Side-chain replacements in a minibinder against a Streptomyces deaminase

The target was a Streptomyces deaminase, possibly one domain of the protein: MPSRPERPVLVPALRRSELAHTPDADHRWMARAIELSRSCPPVANRFNVGAVVVDAEGHEISTGYSREGGDPHVHAEESALAKLAPDDSRLLSATIYSTLEPCSERASHPVPCARLIVNARIPRVVIAWREPSLLVADCQGVEQMAAAGIEVVELPDLAAAARAVNAHLDL

The starting design was a helical minibinder of 68 residues: SLEAIVREQFRLYVRLRRRYDAARRAGRAGENPELAALLEDYVYALETDAFDDPEISQAMLDRLRRAQ

Here is the predicted structure of the unmutated complex.
């Protein structure tokens, strides 16, 4: 495998990989997701979440945020994924950034966001903070995605910024 | 106002959820099945937008106040 011309053949491919998965790139995209979370329609009792989908080349291919378009049921991740074709081949090598751990359970919807990400076959998820188990007793979004083989990256340096957008919850 | 009701009920829910979770960590979750059911009812109502109805919102606030 390594003797195949694979690596030295495509310098641009190596550069794209570096851009998509470097710590600096992850921090920039999470900051983008946090900024999106400031667009959530205000409510007293729900999280404000932002999400960004980034392709293997480091390009933003979708965004979403909680209650986007005035829909009280839509989650950030759901909104971002709904803007893409379900079979968009770019998803197979994408990273989704979500400011908060994707939900593992929804009372009003049959498919929680962690499952949507698994079903989309997205290989990599980056979050800023875990759901604090206040609205879902034992949120297992990270565990469910990891069990499906998804790489889950947490960025604790950005947790405070993501939580600040949720100050209305007084947690 | 409806917004005030919803804000206060959420604050009470958080307090009760934290109390319940502390009891769970201490091995005592089964000692208060009425609180567990109340917390589950709150989450279901929130996720189904039941709190858009002022009567439902006030009823939940009253339940949370009694459980305090």
């Amino acid at each position: 495998m390594p003797s195949r011309p694979e690596r030295p053949v495509l310098v641009p491919a190596l550069r794209r990989s570096e851009l998509a998965h470097t710590p600096d790139a992850d921090h920039r995209w999470m900051a983008r997701a946090i900024e999106l979370s400031r667009s959530c329609p205000p409510v007293a009792n729900r999280f404000n979440v932002g999400a960004v989908v980034v392709d293997a080349e480091g390009h933003e291919i979708s965004t979403g945020y909680s209650r986007e378009g005035g829909d009280p049921h839509v989650h950030a991740e759901e909104s971002a994924l709904a803007k893409l074709a379900p079979d968009d081949s770019r998803l197979l090598s994408a990273t989704i950034y979500s400011t908060l751990e994707p939900c593992s359970e929804r009372a009003s919807h049959p498919v929680p966001c962690a499952r949507l990400i698994v079903n989309a076959r997205i290989p990599r998820v980056v979050i800023a903070w875990r759901e604090p188990s206040l609205l879902v007793a034992d949120c297992q979004g990270v565990e469910q995605m990891a069990a499906a083989g998804i790489e889950v990256v947490e960025l604790p340096d950005l947790a405070a910024a993501a939580r600040a957008v949720n100050a209305h919850l007084d947690l | 106002s409806l917004e005030a009701i919803v804000r206060e009920q959420f604050r009470l829910y958080v307090r009760l959820r934290r109390r319940y979770d502390a009891a769970r960590r201490a091995g005592r979750a089964g000692e208060n099945p009425e609180l567990a059911a109340l917390l589950e009812d709150y989450v279901y109502a929130l996720e189904t937008d039941a709190f858009d109805d002022p009567e439902i919102s006030q009823a939940m606030l009253d339940r949370l106040r009694r459980a305090q």

The site was built mostly from target loops. The binder's first helix laid Val6 and Phe10 against target Asn45, with Phe10 also reaching the helical Leu169, and gathered Tyr13, Val14 and Arg17 around target Leu134. From the second helix, Val43 and Leu46 met target Leu135, and Glu47 lay along target Ala107 and Ser108. Just beyond, binder Asp49 formed a salt bridge with target Arg46.

All structures and outcomes here were predicted by computer, and none was checked by experiment. Each round modified the best design so far, called the template.

Round 1 tried p.Phe10Tyr, which the calculation treated as neutral. The ring still rested on target Asn45 and Leu169, and the tyrosine added a hydrogen bond to the Leu169 backbone. Binder Arg18 gained a bond to the backbone of target Asp170, but other contacts lapsed, including the salt bridge from binder Arg24 to target Asp138. Gains and losses may have cancelled, and Phe10 stayed.

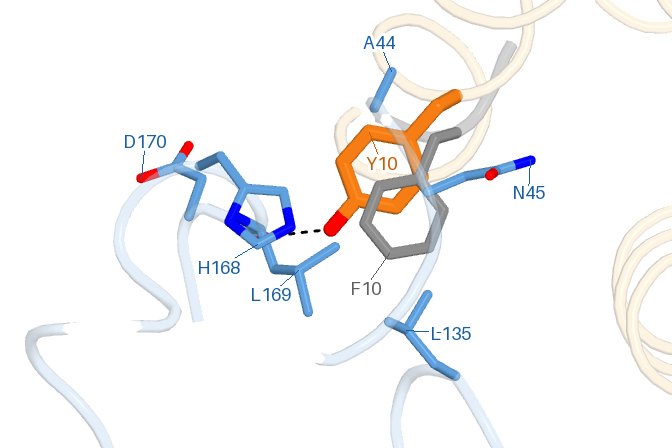
The p.Phe10Tyr replacement, with the old side chain in gray, the new one in orange, and target residues including Asn45 and Leu169 in blue. Each close-up shows one of several predicted models, with close polar atoms joined by dashes; the discussion ignores those that don't recur across predictions.

Round 2, p.Arg17Tyr + p.Arg18Val + p.Asp21Asn, was strongly disfavored. In the template, Arg17 leaned on target Leu134, while the other two residues only grazed the target. The variant could not be placed reliably, so losing Arg17 was a plausible but unproven cause.

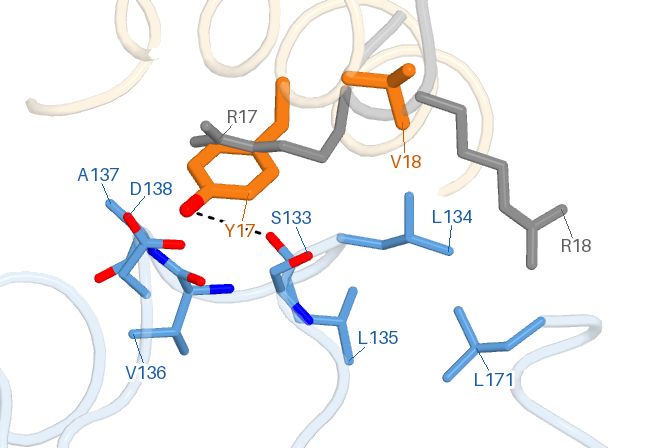
The p.Arg17Tyr and p.Arg18Val replacements beside target Ser133 through Asp138 and Leu171.

In round 3, p.Tyr13Phe made no appreciable difference to the calculation and was not kept. Removing the hydroxyl cost a hydrogen bond to the backbone of target Leu134, while the ring remained against Leu134 and Leu135. That suggested the ring supplied most of this residue's contribution.

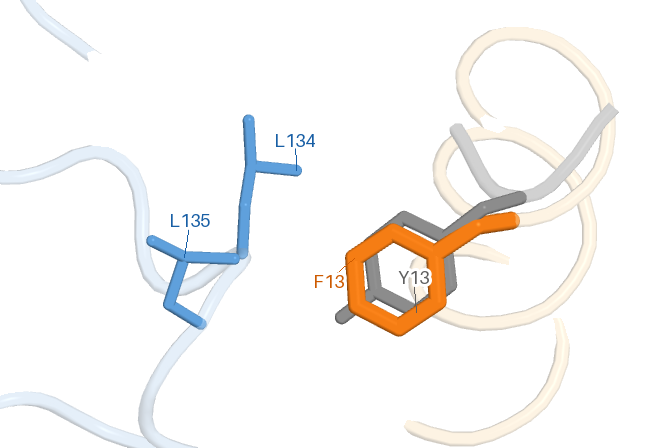
The p.Tyr13Phe replacement with target Leu134 and Leu135.

Round 4 combined p.Arg17Thr + p.Arg24Gly + p.Thr48Val, and the calculation disfavored it. Threonine lacks the reach that had brought Arg17 to target Leu134. Glycine cannot pair with target Asp138 and also tends to loosen a helix. Binder Thr48 had only brushed target His73. With no dependable model of the complex, these effects could not be separated.

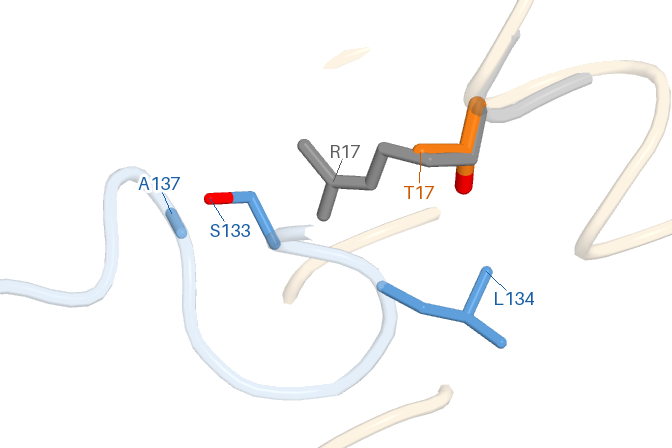
The p.Arg17Thr replacement near target Ser133, Leu134 and Ala137.

Round 5 brought p.Arg7Ser + p.Phe10Ile + p.Val14Asp, which was heavily disfavored. Binder Arg7 had been peripheral, but Phe10 had covered target Asn45 and Leu169, and Val14 had sat against target Leu134 and Leu171. The variant's placement was uncertain. Losing a ring and putting a carboxylate among leucines were both likely liabilities.

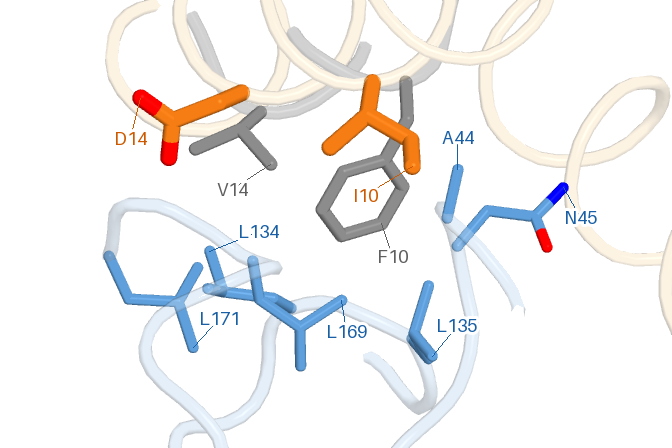
The p.Phe10Ile and p.Val14Asp replacements, overlaid on the template's pose, with target Asn45, Leu134, Leu169 and Leu171.

Round 6, p.Asp21Asn + p.Thr48Glu + p.Met60Phe, was favored by the calculation and became the template. Both polar positions had been marginal at the interface. Now Asn21 hydrogen-bonded to the backbone of target Ser133, and the longer Glu48 lay against target Ser108 and bonded to it. An amide can donate to a backbone carbonyl, which a charged aspartate cannot. Phe60, on the third helix, made no lasting target contact, and binder Asp49 lost its bond to target His73. The new polar contacts probably helped, although no replacement was tested alone.

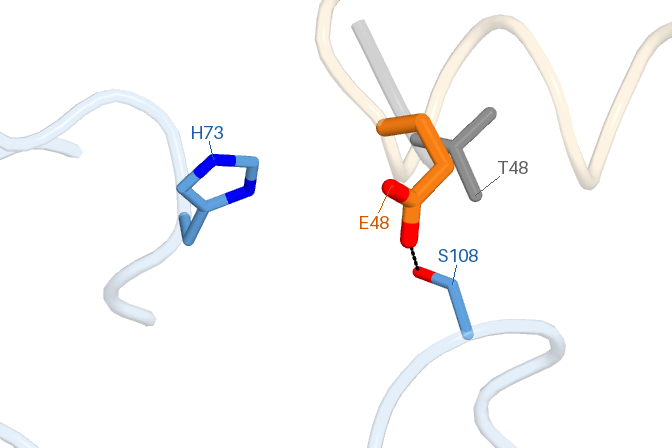
The p.Thr48Glu replacement with target His73 and Ser108.

Round 7 tried p.Val14Asp + p.Glu47Asp, and the calculation strongly disfavored it. Template Glu47 had rested on target Arg106 and Ala107 and bonded to the backbone of Ala107 and Ser108. Aspartate keeps the charge but might fall short of that loop. No trustworthy arrangement emerged, however, and the charge at binder position 14 could equally have been responsible.

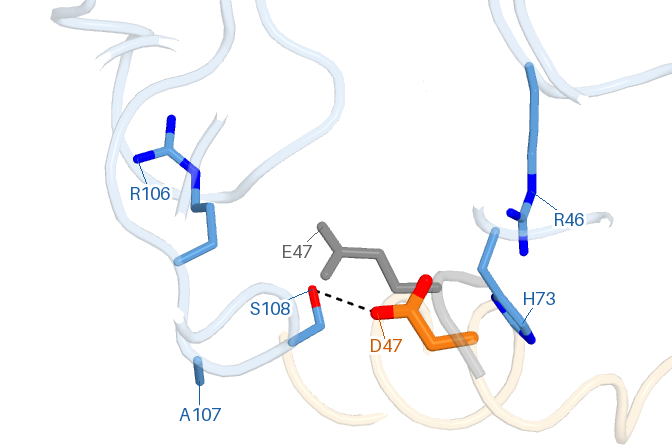
The p.Glu47Asp replacement among target Arg46, His73, Arg106, Ala107 and Ser108.

In round 8, p.Leu46Ala + p.Glu47Gly was disfavored. Alanine gave up the leucine's packing against target Asn45, Arg46 and Leu135, and glycine let go of the target loop from Arg106 to Ser108. The trimmed residues made only main-chain hydrogen bonds, to target Arg46 and His73 respectively. A new bond from binder Tyr42 to target Asn45 apparently did not make up for the missing side chains.

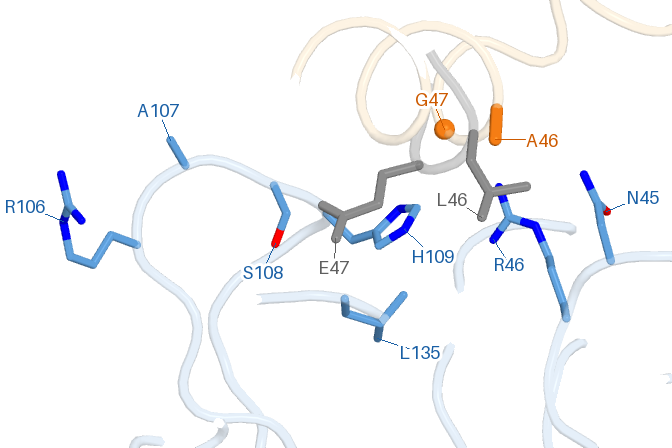
The p.Leu46Ala and p.Glu47Gly replacements with target Asn45, Arg46, Arg106 through His109, and Leu135.

Round 9 introduced p.Val6Gln + p.Tyr13Trp + p.Arg17Glu, which was disfavored by a wide margin. Val6 was only loosely engaged in this template, whereas Tyr13 and Arg17 both pressed on target Leu134 and bonded to its backbone. Tryptophan might have crowded that spot, and glutamate cannot replace arginine as a donor. The predicted complex was too uncertain to check either idea.

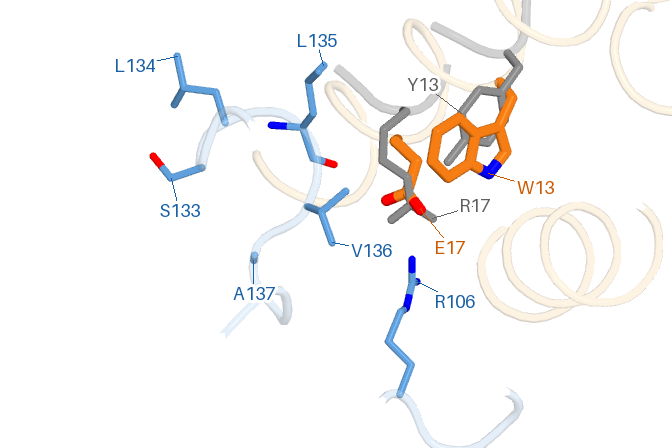
The p.Tyr13Trp and p.Arg17Glu replacements near target Arg106 and Ser133 through Ala137.

Round 10 repeated p.Tyr13Phe, which on this template was favored and carried forward. The ring again stayed on target Leu134 and lost its hydrogen bond, but binder Arg17 now gained a bond to the backbone of target Leu135. With arginine serving the loop's backbone, the hydroxyl may have been an unnecessary polar group to bury. Given the neutral result in round 3, the benefit seemed to depend on the surrounding sequence.

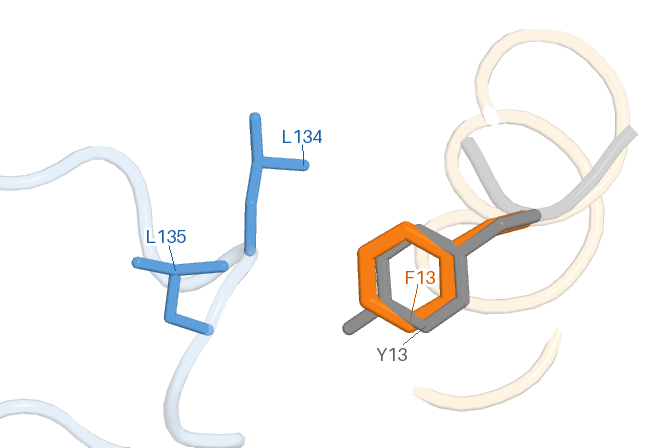
The p.Tyr13Phe replacement beside target Leu134 and Leu135.

Round 11, p.Phe10Asn + p.Asn21Met, was strongly disfavored by the calculation. It removed both the ring that covered target Asn45 and Leu169 and the amide that bonded to target Ser133. Each position presumably received chemistry unsuited to its neighbors, though the variant had no well-defined placement to show this.

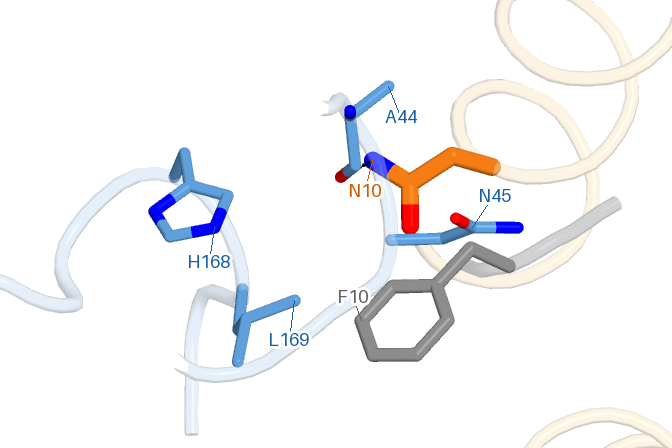
The p.Phe10Asn replacement with target Ala44, Asn45, His168 and Leu169.

Round 12 paired p.Val43Ser + p.Leu46Met and was disfavored. Ser43 exchanged packing on target Leu135 for a hydrogen bond to its backbone, while Met46 kept hold of target Asn45 and Arg46 and also reached Leu135. The contacts alone did not explain the decline. Burying a hydroxyl or ordering a flexible methionine may have carried a cost.

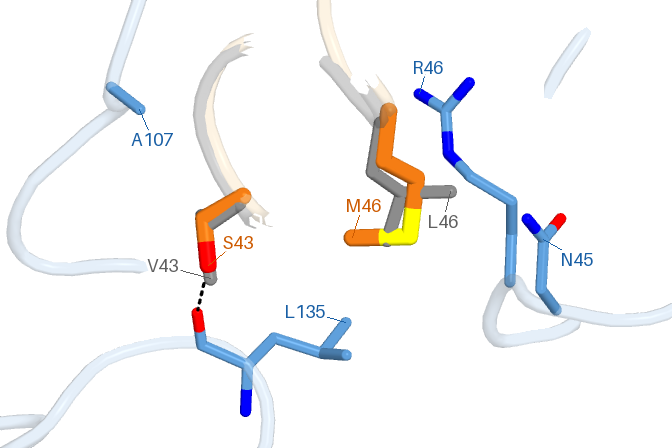
The p.Val43Ser and p.Leu46Met replacements among target Asn45, Arg46, Ala107 and Leu135.

Round 13 tested p.Phe13Ile alone, and the calculation disfavored it. Isoleucine scarcely reached target Leu134, where the ring had been seated. Despite some gains elsewhere, binder Arg7, Leu46 and Glu47 lost their packing on target Ala44, Asn45 and Arg106, respectively. Hydrophobicity therefore seemed insufficient here without the length and flat face of a ring.

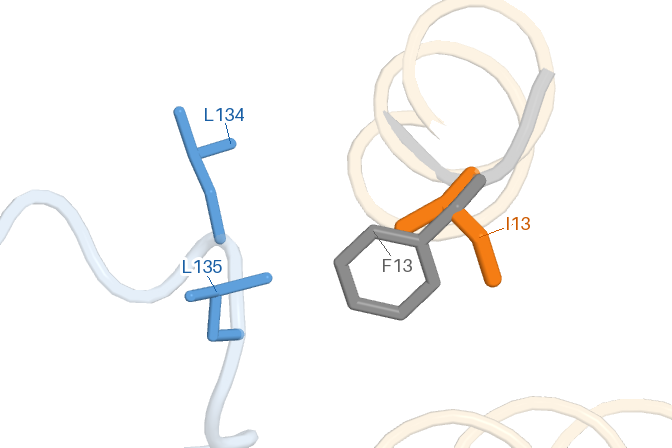
The p.Phe13Ile replacement with target Leu134 and Leu135.

In round 14, p.Phe13Glu + p.Asn21Ser was heavily disfavored. Glu13 made only glancing contact with target Leu134 and Leu135, which are poor partners for a charge. The shorter Ser21 lost the bond to target Ser133, and binder Val14 came away from target Leu171. Either replacement could have contributed.

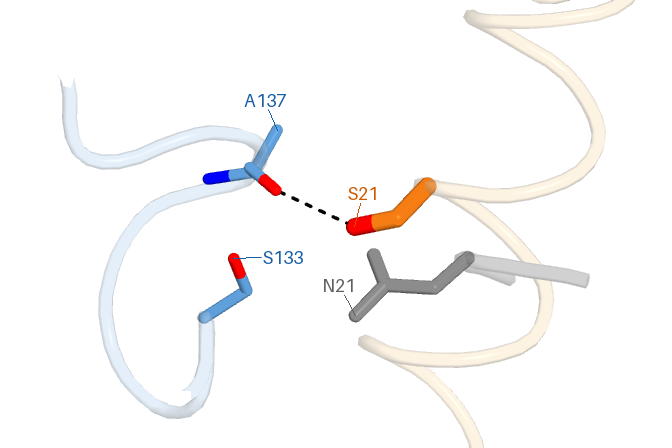
The p.Asn21Ser replacement near target Ser133 and Ala137.

Round 15 tried p.Arg7Asn + p.Asp49Glu, which the calculation strongly disfavored. Glu49 stayed against target Pro72 and formed a salt bridge with target Arg46 that this template lacked. Meanwhile Asn7 largely withdrew from target Ala44, and binder Val14 lost target Leu171. These modest shifts did not account for the size of the drop, but they showed that an added salt bridge was no guarantee of improvement.

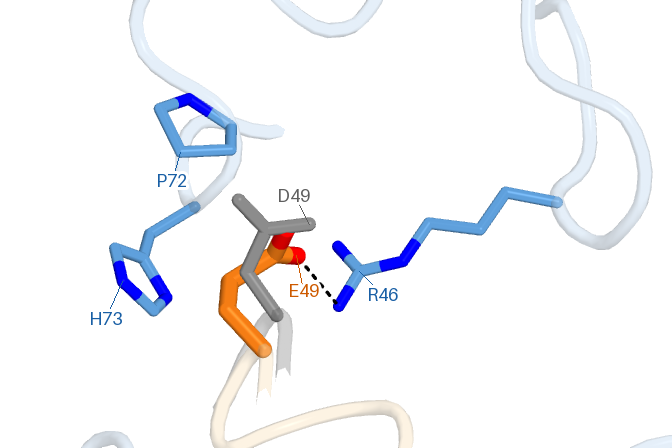
The p.Asp49Glu replacement with target Arg46, Pro72 and His73.

Round 16, p.Glu34Asp + p.Asp52Gly, was favored and became the template. Neither position, one in the second helix and one in the following loop, touched the target consistently before or after, so the contacts offered no explanation. Glycine might have eased the loop's geometry, but its effect was not isolated.

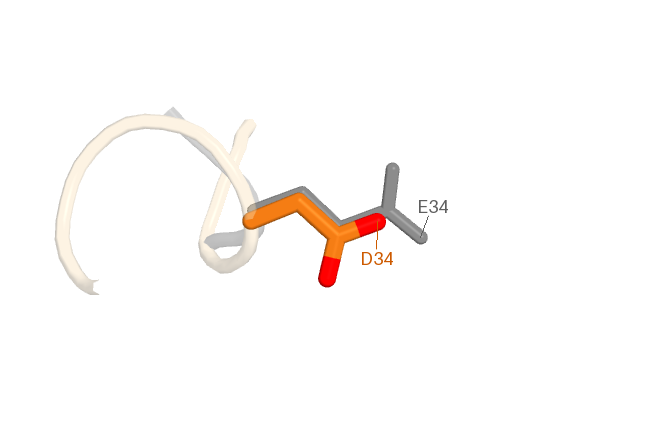
The p.Glu34Asp replacement, with no target residue close enough to draw.

That design was the best overall, and the calculation favored it strongly over the start. It carried p.Tyr13Phe + p.Asp21Asn + p.Glu34Asp + p.Thr48Glu + p.Asp52Gly + p.Met60Phe, giving this sequence: SLEAIVREQFRLFVRLRRRYNAARRAGRAGENPDLAALLEDYVYALEEDAFGDPEISQAFLDRLRRAQ

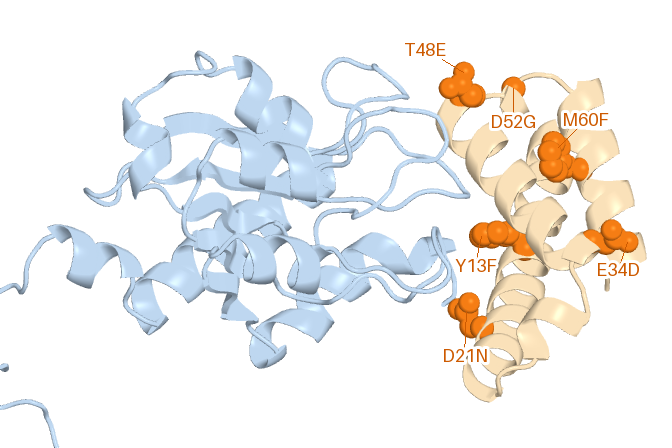
The final complex, with the target in pale blue, the binder in pale orange and the side chains that differ from the start as orange spheres.

For this target, the predictions favored a nonpolar face over its leucines, bordered by hydrogen bonds to its loops. On the binder, that meant phenylalanine or tyrosine at 10 against target Asn45 and Leu169, and a ring, preferably phenylalanine, at 13 against target Leu134. Binder Val14, Val43 and Leu46 completed that face. Around it, binder Arg17 and Asn21 bonded to the target backbone from Ser133 to Leu135, and binder Glu47 and Glu48 reached the target loop around Ser108.

The predictions argued against losing the ring at binder position 13. They also disfavored designs that put polar or charged groups at 10, 13, 14 or 43, replaced Arg17, trimmed 46 and 47, or combined Asn7 with Glu49. Those warnings came from grouped replacements, so they were less certain for any single position.